A binder for this site on an Actinomycetes ArsR family transcriptional regulator faces a mixed chemical problem. Leucines, valines and alanines lie among serines, charged side chains and exposed backbone, and covering a nonpolar patch can strip water from the polar groups beside it.

The target sequence is: MTPETSAGPGQAPHPRHALAPLLSSAVRLSIVAALAATDKAEFGYVRDLVEITDSALSKQISRLEEEGWVTVEKGQVGRRPRTWLRLTEAGTAAYRRHLAALAAIAGPLR

The starting design, an 83-residue helical minibinder, is: NFVDRVIDRVLRGMTRLSRRYKRFIRRMLRRIMRGIQRILNLSRETIENVIRILARIFEQAGLNGEDNEDGAALREAEEEEEQ

Co-folded model of the target and the binder:
């Protein structure tokens, strides 16, 4: 007799509960994935990589910044304004937890 | 490699998506899968399942964009590029 095990409340969470709601968006997941691959990135680079408009990226960065996952650094290269984006430690951890949750949902299934 | 082959197979079946959007999905899936494999040692079956899950998420965003900001932004960029 191998009963289907239901984890009780407060035991081990089901993997789906470790998914980050902010990363259910394909666009936000793409932005975070791009930033996870580098130490920091210029706004225009991320915009072009994710293939969205300035306005759309700005909105998404604001949401990620509110969550504490992305920091924005304004500066200049010569007389040109530059905006740099970086994942925080919290953002990196949230991204990695999200990836682990996806893998747990997907397998090691039979 | 195996991950690339699975991604290409899954995207080939998504015939309702533009070529440009498929290039975008391929690039993102490769980045995400690299991240997963750095932190997890997954069987080939689990890798394939993760790729299918992610690809479905991106496909839905590309096909159902009229009512959410993901799809609207992605479709707008796609239409400009396909001109």

Every structure and binding outcome here is computed rather than measured.

The first variant combines R31E and I39L in the binder's helix 2 with V50I in helix 3. Once these swaps are introduced, the design becomes a tighter predicted binder. Binder Glu31 rests against target Leu49, which the arginine only grazed, position 39 moves from target Arg96 to Tyr95, and position 50 largely withdraws from target Ala103 and Ala106. The pose also shifts, and no single swap earns the credit. All three enter the current lead.

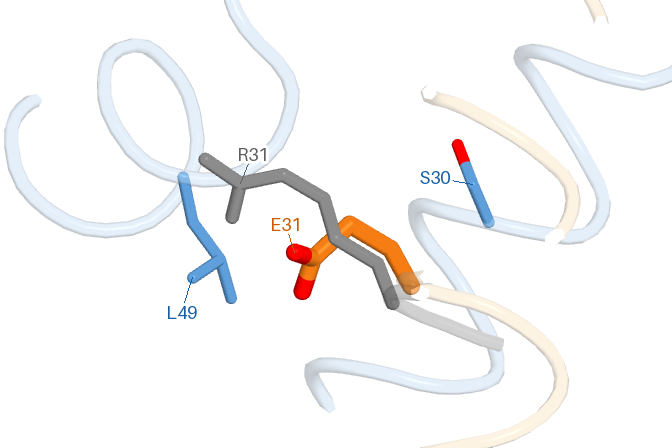
R31E near target Ser30 and Leu49, with the old binder laid onto the new pose; the old side chain is gray, the new one orange and target residues blue. These views use one predicted model apiece and draw its polar contacts as dashes; the text counts only contacts that most of the models share.

Given M28K, the model expects improved binding. In helix 2, Met28 lay against target Ala26, Val27, Ser30 and Val50. Lysine keeps the Ala26 and Val27 contacts and hydrogen-bonds to the backbone of target Val50. Its carbon chain plausibly stands in for methionine while its amine satisfies a carbonyl. The swap is kept.

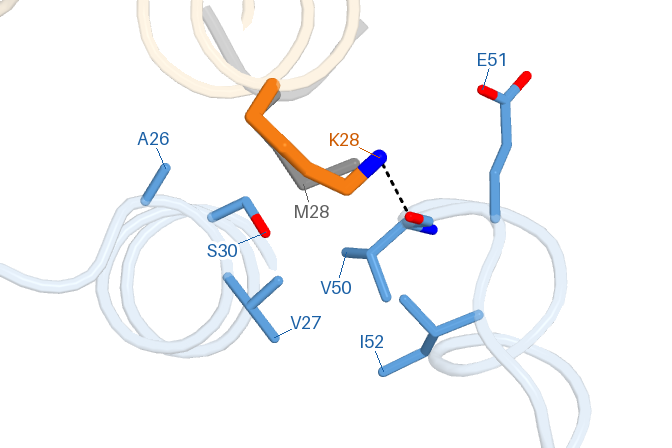
M28K beside target Ala26, Val27, Ser30 and Val50.

Here's my read on I32M: probably a large loss in predicted affinity. The binder's Ile32 sits against target Leu29 and Ser30, and with methionine there the binder cannot be placed reliably. A flexible, unbranched chain may fit this spot poorly. The current lead stands.

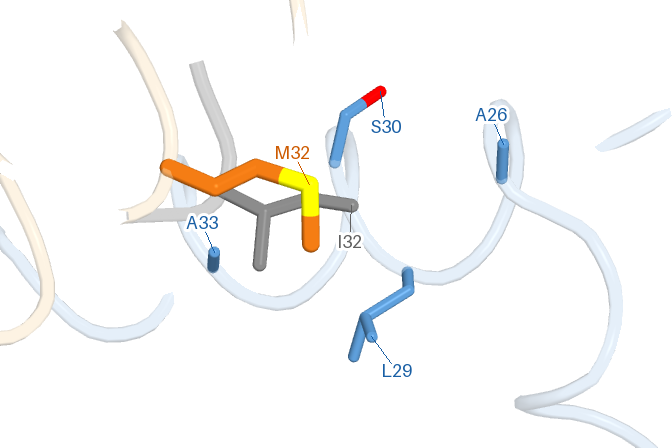
I32M laid onto the earlier pose, near target Leu29 and Ser30.

In the presence of R27K, I53M and L54F, modelled binding appears greatly diminished. In the current lead, binder Arg27 forms a salt bridge with target Glu51, binder Ile53 covers target Leu102, Ile105 and Ala106, and binder Leu54 also meets Leu102. No dependable pose emerges to show which change matters, and all are dropped.

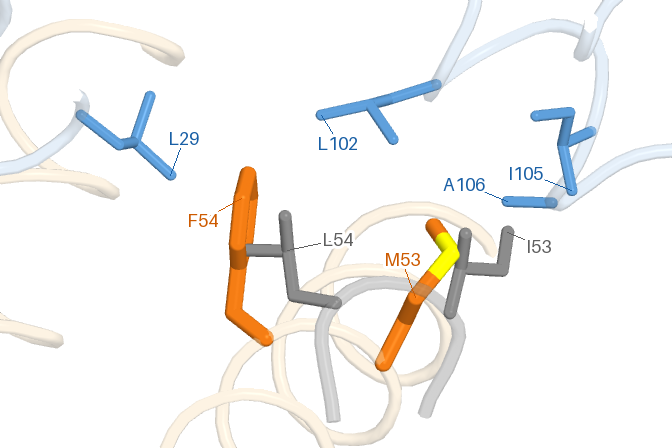
I53M and L54F near target Leu29, Leu102, Ile105 and Ala106.

E76K is worth a look, because it severely impairs predicted binding. From helix 4, the binder's Glu76 hydrogen-bonds to target Thr53, Ser55 and the Ala56 backbone, and pairs with target Lys59. Lysine cannot accept those hydrogen bonds and would bring like charges together, which likely explains why this rejected variant finds no convincing placement.

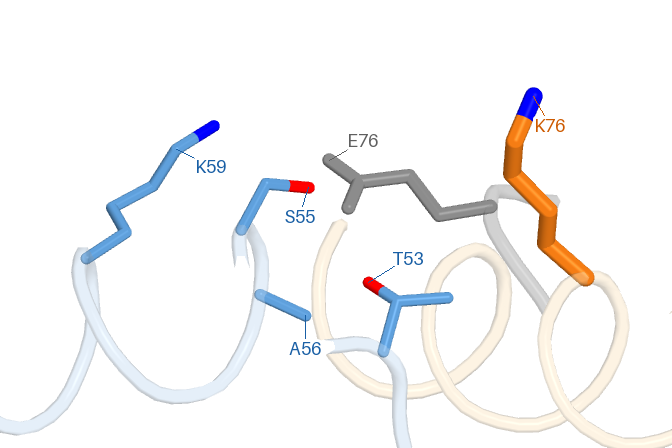
E76K facing target Thr53, Ser55, Ala56 and Lys59.

Once F24V, E31I and F58D are introduced, the design becomes a far weaker predicted binder. In a shifted pose, binder Ile31 spreads across target Ser30, Ala33, Ala34, Leu49 and Val50, but position 24 loses its hold on target Val27. Binder Phe58 covers target Ser24, Ser25 and Ala26, whereas aspartate keeps only Ala26, adding a backbone hydrogen bond. The hydrogen bonds from binder Lys28 to target Val50 and binder Asp70 to target Ser25 also disappear. These losses may outweigh the new packing, and nothing is kept.

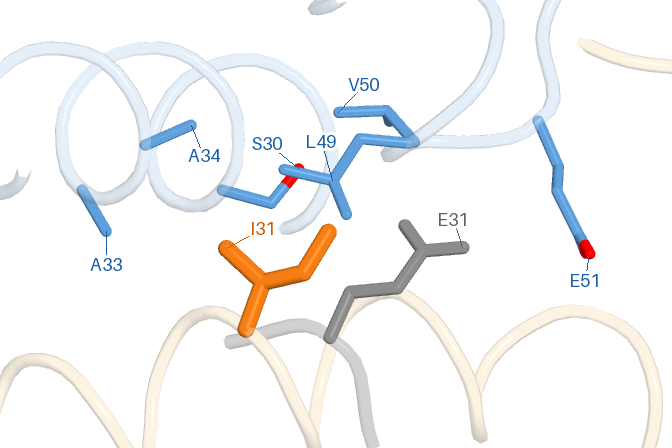
E31I among target Ser30, Ala33, Ala34, Leu49 and Val50.

Given F24I alone, the model expects sharply diminished binding and offers no trustworthy pose. Isoleucine is still hydrophobic, so the contact between binder Phe24 and target Val27 seems to depend on the ring's reach or shape. Phenylalanine stays.

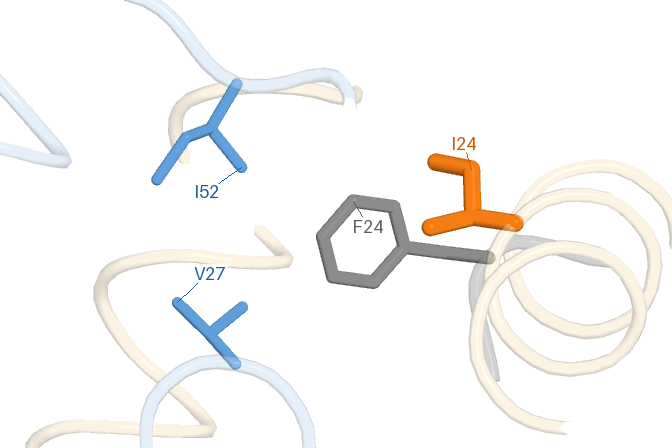
F24I laid onto the earlier pose, near target Val27 and Ile52.

My read on A72Q is that it probably makes no real difference to computed affinity. Neither side chain at this helix 4 position holds a contact with the target. Binder Glu76 loses its hydrogen bond to target Ser55 at no evident cost, and the current lead is unchanged.

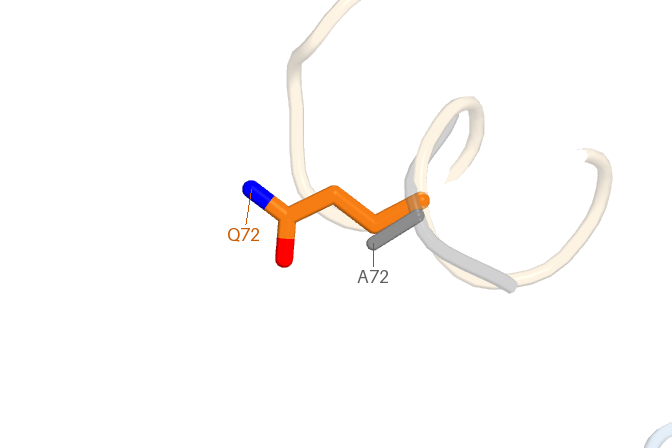
A72Q, with no target residue close enough to draw.

In the presence of F58I and E76N, predicted binding appears much weaker, and the pose becomes uncertain. The binder gives up both the ring over target Ser24 to Ala26 and the charge that pairs with target Lys59. Either loss could be responsible, and neither swap is retained.

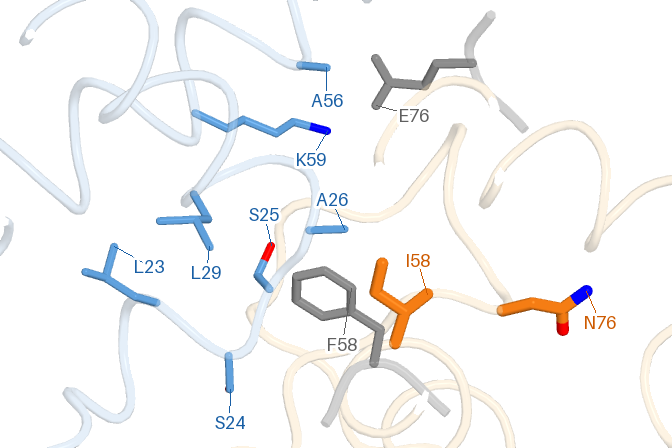
F58I and E76N laid onto the earlier pose, near target Ser24, Ser25, Ala26, Ala56 and Lys59.

The combination of R27E, I50L and E80R deserves a look, because it badly impairs modelled binding. In the current lead, binder Ile50 rests against target Leu102, and binder Glu80 against target Thr53. R27E turns the partner of target Glu51 into a like charge, so repulsion is a reasonable suspect, though no reliable structure confirms it. The variant is set aside.

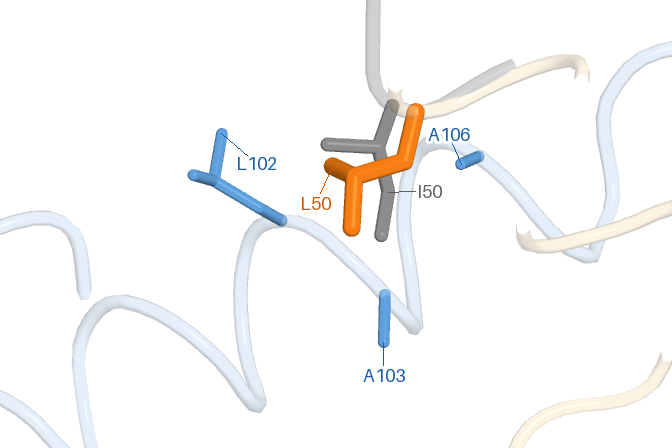
I50L near target Leu102, Ala103 and Ala106.

Once N49Y is introduced, predicted binding becomes far weaker, with no settled pose. Asn49 in the binder's helix 3 touches target Ala106 and hydrogen-bonds to its backbone. Tyrosine is probably too long and bulky to reproduce that geometry, so asparagine remains.

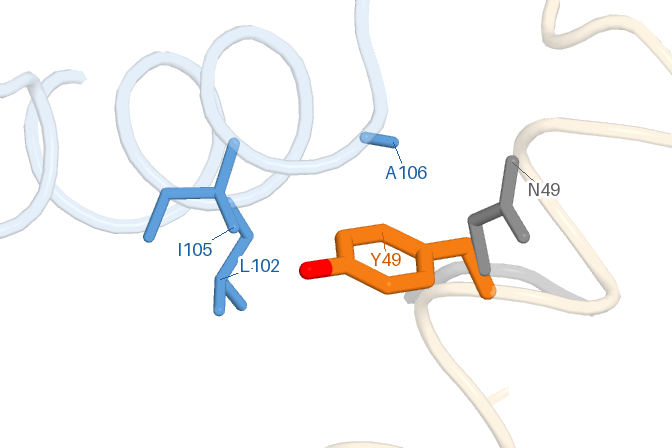
N49Y near target Leu102, Ile105 and Ala106.

Given E31Y, the model expects essentially unaltered binding. Binder Glu31 touches target Val50 while sitting near the like charge of target Glu51. Tyrosine removes that charge and lies on target Ala33, Ala34 and Leu49, yet these apparent improvements bring no clear benefit. The contacts don't settle why, and the swap is not adopted.

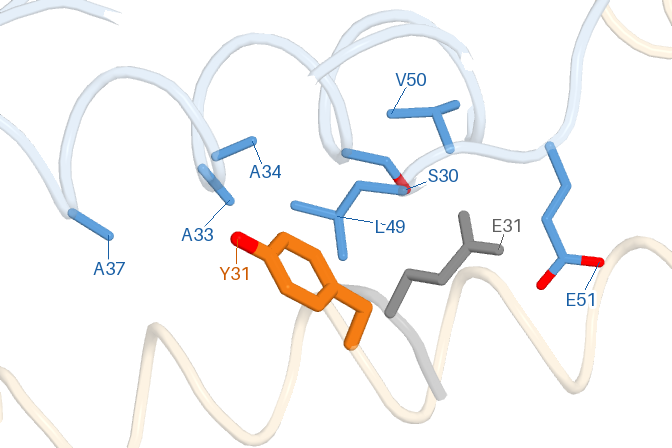
E31Y among target Ala33, Ala34, Leu49, Val50 and Glu51.

Here's my read on R27K, F58L and E80N together: probably a large loss in predicted affinity. They alter the binder's salt bridge to target Glu51, its cover over target Ser24 to Ala26, and its contact with target Thr53. No credible pose results, and the variant is discarded. Every variant lacking binder Phe58 or Arg27 has fared badly, which hints that they matter, though neither is changed alone.

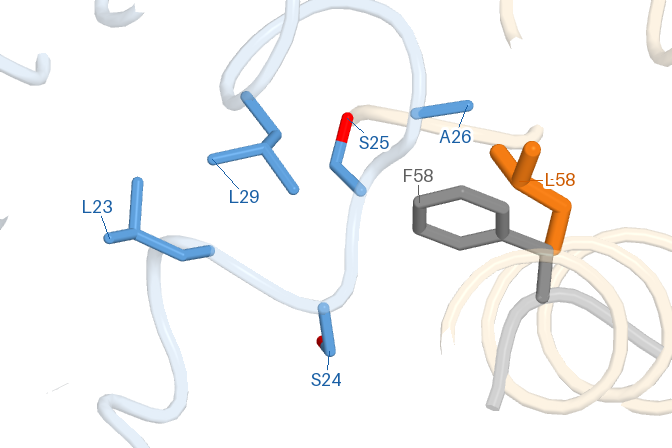
F58L laid onto the earlier pose, near target Ser24, Ser25 and Ala26.

In the presence of E31V and E45R, modelled binding appears enhanced. Binder Val31 nestles against target Ser30 and Leu49, while Arg45 in helix 3 just brushes target Pro108, where glutamate had no lasting contact. Binder Phe24 also picks up target Ile52, and binder Lys28 adds packing on target Ser30 and Val50. Since tyrosine and isoleucine also remove the charge at 31, valine's compact shape may matter, but Arg45 could contribute too. Both join the current lead.

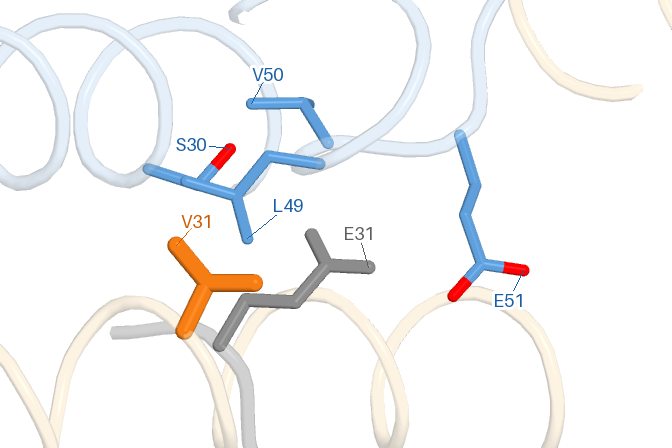
E31V beside target Ser30, Leu49, Val50 and Glu51.

The set of I32R, T46N and I57A is worth a look, because it greatly impairs predicted binding. Binder Ile32 lies on target Leu29 and Ser30, while in helix 3 Thr46 only skims target Ala106 and Ile57 meets target Ser24. Burying a charge at 32 or shortening 57 could each be costly, but the model finds no firm placement to tell them apart. None is carried forward.

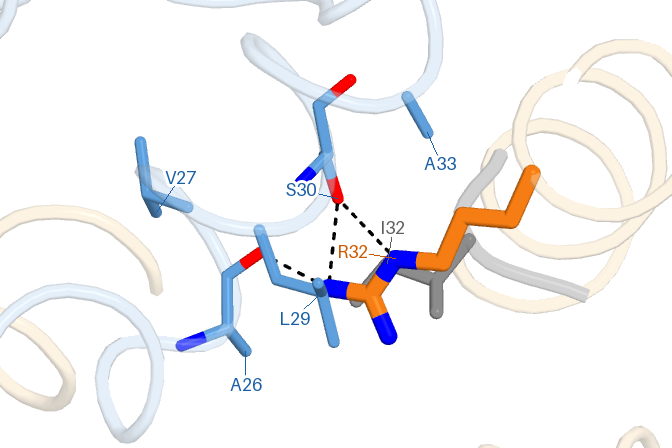
I32R near target Ala26, Leu29, Ser30 and Ala33.

Once L54F is introduced alone, the design becomes a weaker predicted binder. The ring keeps the contact that binder Leu54 makes with target Leu102 and adds target Leu29. Touching more residues need not mean fitting better, and the extra bulk may crowd this spot. Leucine stays.

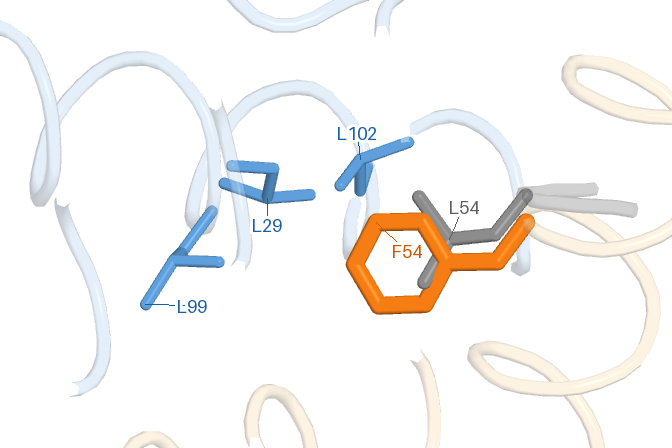
L54F near target Leu29, Leu99 and Leu102.

The best design overall is the variant that added E31V and E45R. It differs from the start by M28K, R31V, I39L, E45R and V50I, and is predicted to bind far better, with a confidently modelled interface.

Its sequence is: NFVDRVIDRVLRGMTRLSRRYKRFIRRKLRVIMRGIQRLLNLSRRTIENIIRILARIFEQAGLNGEDNEDGAALREAEEEEEQ

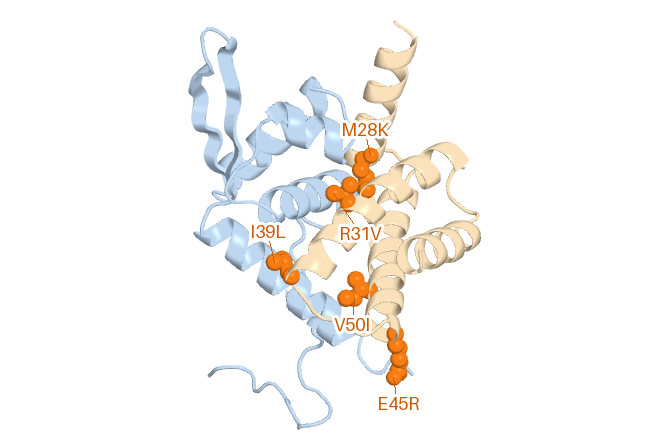
The whole final complex, with the target pale blue, the binder pale orange and the side chains that differ from the start as orange spheres.

The predictions favor a binder that combines closely fitted nonpolar side chains with well-placed polar ones. Around target Ser24 to Ser30, they favor phenylalanine at binder positions 24 and 58, branched isoleucine at 32, and probably a small nonpolar residue at 31. Aliphatic side chains at binder positions 36, 39, 40, 53 and 54 cover the target stretch from Tyr95 to Ala106. The preferred polar pairings are binder Lys28 with the target Val50 backbone, binder Asn49 with the target Ala106 backbone, and binder Glu76 with target Lys59 and its neighbours, each supported by a single swap. Binder Arg27 opposite target Glu51 has support only from combined swaps, and the polar contacts of binder Glu69 and Asp70 are untested. The changes to avoid, by these predictions, are setting like charges against target Lys59 or Glu51, giving up the two rings, replacing isoleucine at 32 with a long flexible chain, and adding aromatic bulk at binder positions 49 or 54.